# Side-chain changes in a minibinder against UPF0102 protein GX096_11730

The target was UPF0102 protein GX096_11730, from a Clostridiales bacterium.

Target sequence: MNNERITPYAKGILGESRACEYLCQRGMTPLFQRVHSPFGEIDLVMMDQDILVMAEVKTREKATLESAMLSITPAKQKRLVLTARHFLGEHAEYAEHMVRFDIVLITKEGIYHLPNAFEA

Starting binder sequence: SKLERRVEALRAIFYLQSAVRRGGRISDEEVASVAEGLSPSVAEVFRRFVRRLRRSPREGAWEVFKEGIRRILREVEAE

Predicted complex (target, then binder):
Amino acid sequence: MNNERITPYAKGILGESRACEYLCQRGMTPLFQRVHSPFGEIDLVMMDQDILVMAEVKTREKATLESAMLSITPAKQKRLVLTARHFLGEHAEYAEHMVRFDIVLITKEGIYHLPNAFEA
Amino acid sequence: SKLERRVEALRAIFYLQSAVRRGGRISDEEVASVAEGLSPSVAEVFRRFVRRLRRSPREGAWEVFKEGIRRILREVEAE
């Protein structure tokens, strides 16, 4: 599926578009969004200089930063890493780039960008 | 600003999580770097949880980390 061919309006929804714009303003280049694998999904793939960035976007579902932070579990991190490896297997053009995992938290109070939030 | 203090506190929290994943292997240089961005009171709380992780890096480390989240965020909000 490119089965979710997204109209410009649908692409305008939500935290992923806000996160992408925020990161672009900080000098990153968007490459892919909603990258799928048998293990999970990567919300955004960006380039920051020569570093390939795998970004997880979390929109606050509950009122507290504590609950948002607790939702980013080791199990979720492992699925993100596995999906990134799957992506790299399909995209040899990025084989020599360093890879970094970022988190973007979108709240009513603002956008929190946490570069290099965890290691593979 | 309040936003900036919260960002630095979140960085400290992710550092604690990274330390748990590394089995408590924590360099003094990394700790100092993270603490540099924190207020003195938040830095003291952060260093306390680093010391707790060093003592029990494997078992119970996840629970230490979760308590660290609560205490660091509470300290930031008290400022």

All structures and binding outcomes described here were predicted by computation, and none was measured.

1. Changing Phe14 to Gln and Leu73 to Trp gave a poorer predicted binder than the starting sequence, which remained the parent. Phe14, on the binder's first helix, had rested against the target's Met69, Ile72, Ile103, Leu114 and Ala117. Leu73, on its fourth helix, had lain against the target's Leu65 and Glu66. The variant could not be placed reliably. A polar amide may have suited the hydrophobic patch badly, or the large indole may have crowded its neighbors.

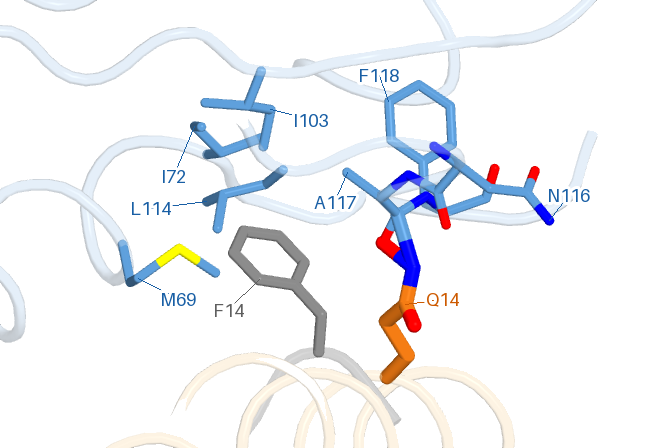
Phe14 to Gln near the target's Met69, Ile72 and Ile103, with the old side chain in gray, the new one in orange and target residues in blue. In every panel, a dashed line is a polar contact in that particular model; only those that persist from model to model count as bonds in the text.

2. With Arg6 changed to Lys, the variant was about as good a predicted binder as the parent sequence, and the change was not kept. Lysine still lay against the target's Tyr112 but lacked arginine's salt bridge to Glu109, suggesting that this bridge contributed little.

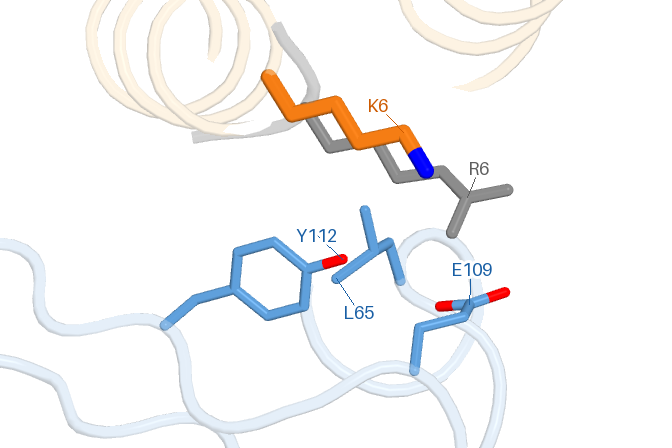
Arg6 to Lys beside the target's Glu109 and Tyr112.

3. Arg21 to Lys together with Ile69 to Leu produced a better predicted binder, which became the parent sequence. On the first helix, Arg21 had hydrogen-bonded to the target's Gln77 and the backbone of Glu119, whereas lysine lay against Pro74. On the fourth helix, Leu69 met the target's Glu66 and Leu70, as isoleucine had. Leucine generally suits a helix better than isoleucine does, but neither change was tested alone, so the gain could not be assigned.

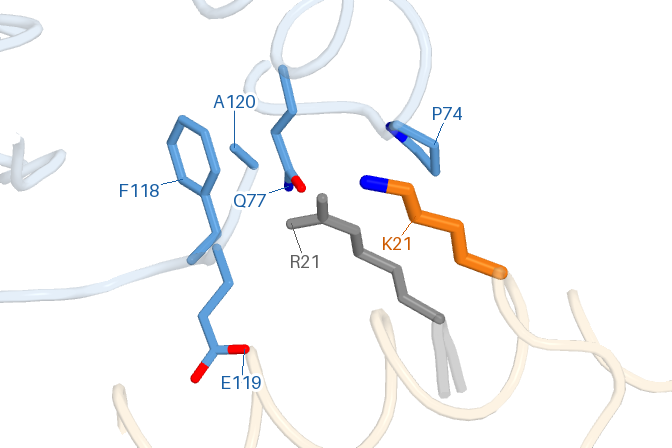
Arg21 to Lys near the target's Pro74, Gln77 and Glu119.

4. Gln17 to Phe made a poorer predicted binder and was discarded. The glutamine, on the first helix, had rested on the target's Pro74 and hydrogen-bonded to Gln77 and the backbone of Ile72. Phenylalanine, whose ring cannot replace those bonds, only grazed Gln77. Elsewhere, the binder gained contacts with the target's Ala117 and Thr73, while its Arg6 and Leu73 lost their packing against the target's Tyr112 and Leu65, respectively. The missing hydrogen bonds were the likeliest cause of the decline.

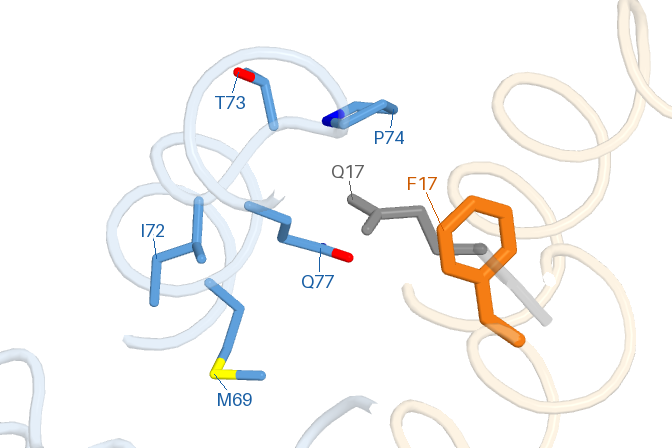
Gln17 to Phe beside the target's Ile72, Pro74 and Gln77.

5. The variant carrying Phe14 to Met was a far better predicted binder and became the parent sequence. Methionine kept the contacts with the target's Met69 and Ile103 but gave up those with Ile72 and Leu114, so the contacts alone did not explain the gain. Its flexible, unbranched side chain may have fitted the hydrophobic patch more easily than a rigid ring.

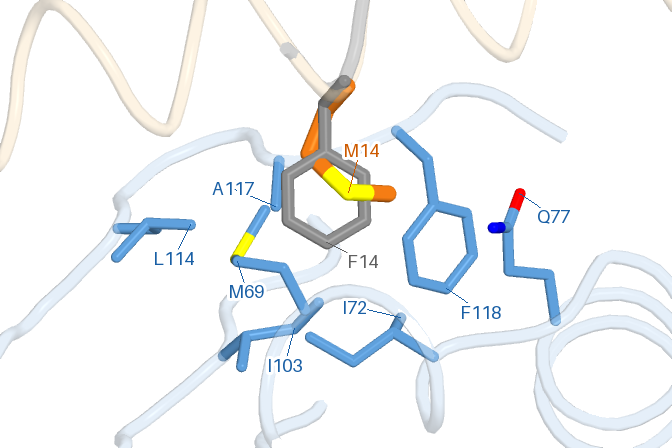
Phe14 to Met among the target's Met69, Ile72, Ile103 and Leu114.

6. Leu3 to Lys combined with Met14 to Ile yielded a far poorer predicted binder, and neither change was retained. Near the start of the first helix, Lys3 preserved leucine's contact with the target's Tyr112 and added a hydrogen bond to the backbone of Ile111. Ile14 still met the target's Met69 but touched Ala117 instead of Ile103, and the binder's Val7 lost contact with Tyr112. The shorter, branched isoleucine may have lacked methionine's reach, although the lysine could also have contributed.

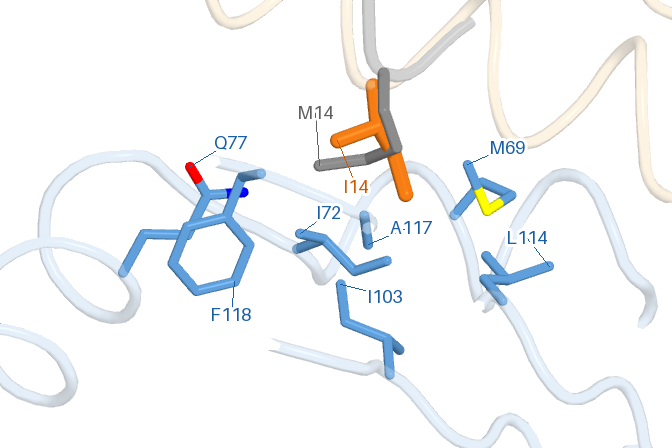
Met14 to Ile near the target's Met69, Ile103 and Ala117.

7. When Val7 was changed to Asp and Gln17 to Asn, the result was a far poorer predicted binder, and the parent sequence stood. No dependable model of the complex emerged. Aspartate put a charge where valine had lain against the target's Tyr112. Asparagine kept an amide but was one carbon shorter, perhaps too short to reach the target's Gln77 and Ile72 backbone.

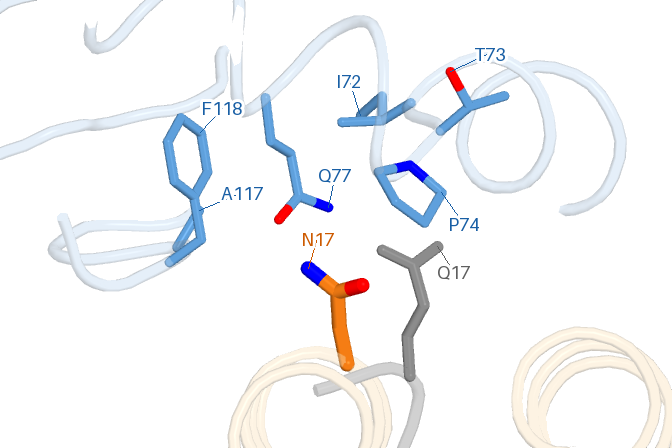
Gln17 to Asn near the target's Ile72, Pro74 and Gln77.

8. Changing Leu10 to Met and Arg70 to Pro gave a far poorer predicted binder, which was set aside. Leu10, on the first helix, had nestled among the target's Met69, Tyr112 and Leu114, and Arg70 had formed a salt bridge with the target's Glu66. The variant's position on the target was uncertain. Proline removed the charge and probably distorted the fourth helix, so the result said little about the milder methionine change.

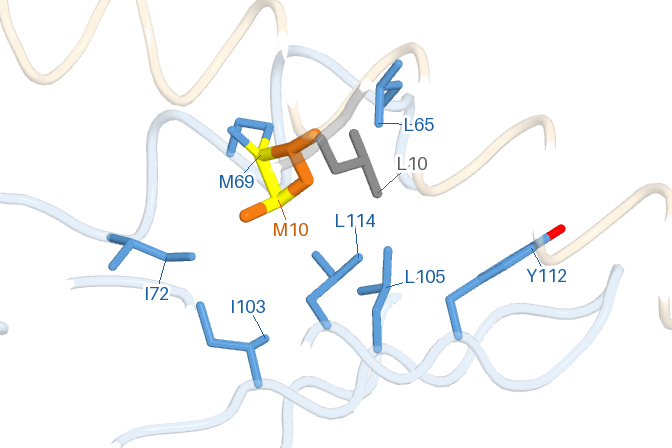
Leu10 to Met among the target's Met69, Tyr112 and Leu114.

9. Arg6 to Glu with Leu73 to Glu made a far poorer predicted binder than the parent sequence and was not carried forward. Arg6 had been lying against the target's Tyr112 and hydrogen-bonding to it, while Leu73 had covered the target's Leu65 and Glu66. The variant had no trustworthy placement. Both changes introduced negative charge near acidic target residues, Glu109 and Glu66, making repulsion plausible alongside the loss of hydrophobic contact.

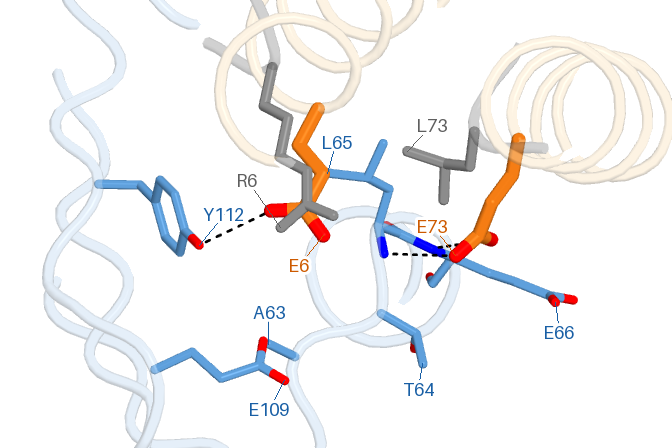
Leu73 to Glu and Arg6 to Glu near the target's Leu65, Glu66, Glu109 and Tyr112.

10. The variant with Leu10 to Lys and Gln17 to Leu was a far poorer predicted binder and was dropped. Its binding orientation was unresolved, but each change appeared to mismatch its surroundings. Lysine brought a charge to the nonpolar surface of the target's Met69, Tyr112 and Leu114, while leucine could not hydrogen-bond to the target's Ile72 backbone or Gln77.

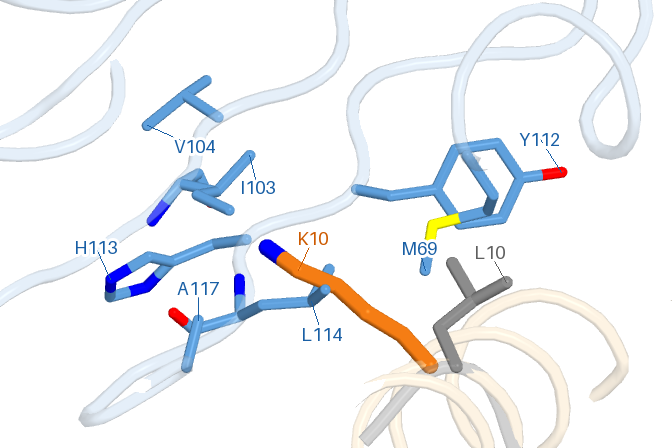
Leu10 to Lys near the target's Met69, Tyr112 and Leu114, with the variant superimposed on the parent's pose.

11. Leu3 to Asn left the design neither a clearly better nor a clearly poorer predicted binder, so leucine stayed. Asparagine lay against the target's Tyr112 as leucine had. This position near the end of the helix apparently did not require a hydrophobic side chain.

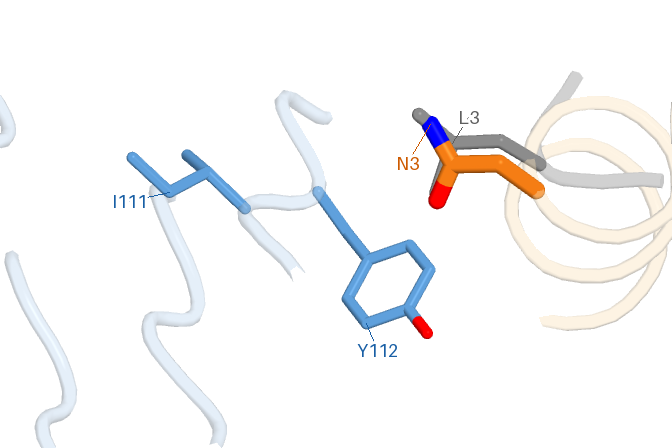
Leu3 to Asn beside the target's Ile111 and Tyr112.

12. Met14 to Val and Lys66 to Trp together produced a far poorer predicted binder, leaving the parent sequence unchanged. The complex could not be modelled with confidence. Valine may have been too short to replace methionine against the target's Met69 and Ile103. On the fourth helix, tryptophan put a bulky ring where a slender lysine had lain against the target's Leu70, which could also have been responsible.

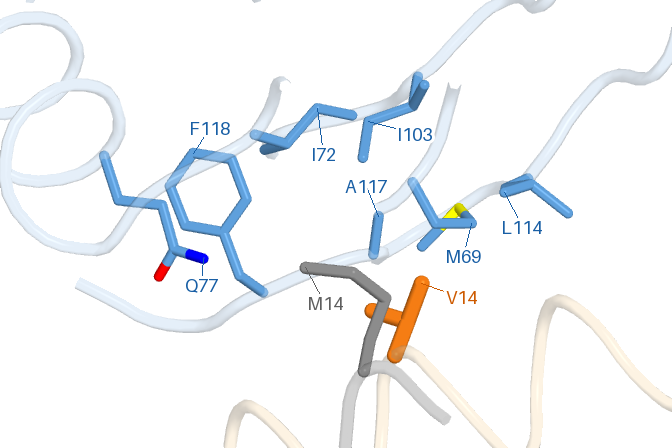
Met14 to Val near the target's Met69, Ile72 and Ile103.

13. With Arg6 changed to Ala and Arg11 to Gln, the variant was a far poorer predicted binder and was not kept. Ala6 lost arginine's contacts with the target's Tyr112 and only brushed Leu65. Gln11 lay against the target's Leu114, in place of arginine's hydrogen bond to the Pro115 backbone. The binder also shifted, gaining contacts with the target's Ala117 and Glu119. In doing so, its Leu10 left the target's Tyr112, its Ile13 left Met69, and its Gln17 lost the bond to the Ile72 backbone. One or both arginines may therefore have helped hold the first helix in position.

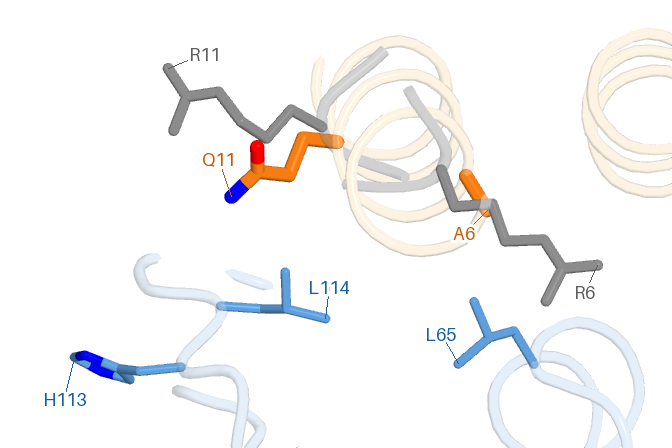
Arg6 to Ala and Arg11 to Gln near the target's Leu65, His113 and Leu114, with the parent binder superimposed on the variant's pose.

14. Leu10 to Gly paired with Leu69 to His gave a far poorer predicted binder, and both leucines were retained. No reliable arrangement on the target was found. Glycine removed the side chain that had met the target's Met69, Tyr112 and Leu114, and may have loosened the helix. Histidine placed a polar ring where leucine had rested on the target's Glu66 and Leu70.

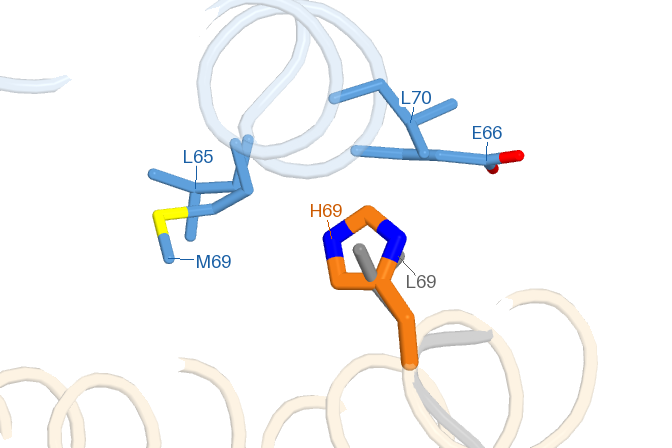
Leu69 to His near the target's Glu66, Met69 and Leu70, with the variant superimposed on the parent's pose.

15. Changing Leu3 to Lys and Lys66 to Thr made a poorer predicted binder, and the parent sequence was kept. Lys3 again lay against the target's Tyr112 and bonded to the Ile111 backbone, and Thr66 preserved the contact with the target's Leu70. The binder's Arg11, however, lost its bond to the target's Pro115 backbone. These contacts offered no clear explanation, though threonine's weaker preference for helices may have mattered.

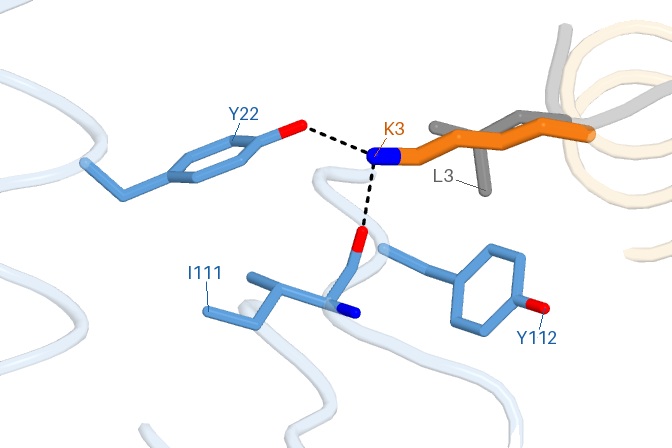
Leu3 to Lys near the target's Ile111 and Tyr112.

16. Arg6 to Lys with Phe65 to Tyr yielded a better predicted binder, which became the parent sequence. Lys6 still lay against the target's Tyr112 and exchanged arginine's hydrogen bond to it for a salt bridge with Glu109. On the fourth helix, Tyr65 lightly touched the target's Met69, where phenylalanine had made no steady contact. The gain came even though the binder's Arg11 lost its bond to the target's Pro115 and its Glu77 approached the like-charged Glu109. Lys6 alone had been neutral in an earlier parent, which hinted at a role for tyrosine without establishing one.

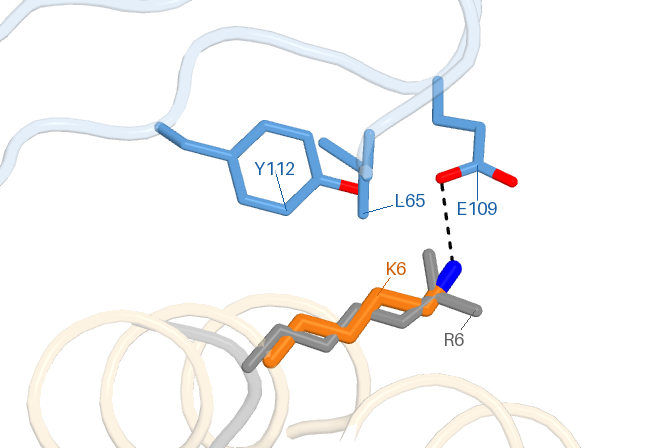
Arg6 to Lys near the target's Leu65, Glu109 and Tyr112.

The best design carried Arg6 to Lys, Phe14 to Met, Arg21 to Lys, Phe65 to Tyr and Ile69 to Leu. It was a far better predicted binder than the starting sequence, and its interface was modelled with confidence.

Final binder sequence: SKLERKVEALRAIMYLQSAVKRGGRISDEEVASVAEGLSPSVAEVFRRFVRRLRRSPREGAWEVYKEGLRRILREVEAE

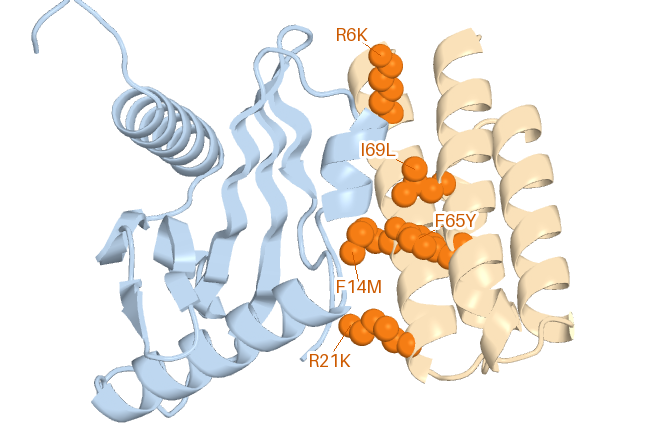
The final complex, with the target in pale blue, the binder in pale orange and the side chains that differ from the start as orange spheres.

For this target, the predictions favored a first helix with Val7, Leu10, Ile13 and Met14 covering the nonpolar surface around the target's Met69, Ile72, Tyr112 and Leu114. The clearest preference was for flexible methionine over phenylalanine at position 14. Beside this patch, they favored Gln17, whose amide reached the target's Ile72 backbone and Gln77, with Lys21 near the target's Pro74 and Gln77. Position 6 suited a long, positive side chain near the target's Tyr112 and Glu109, while position 3 tolerated asparagine.

On the fourth helix, the favored design placed Trp62 against the target's Pro74 and Lys66 against its Leu70. Leu69 and Leu73 covered the target's stretch from Leu65 to Leu70, and Arg70 paired with its Glu66. The predictions argued against losing the hydrogen bonds at position 17. More tentatively, because these changes came in pairs, they disfavored polar or short branched residues at position 14, charges on the hydrophobic face, added acidic residues near the target's Glu66 and Glu109, and proline or glycine within the binding helices.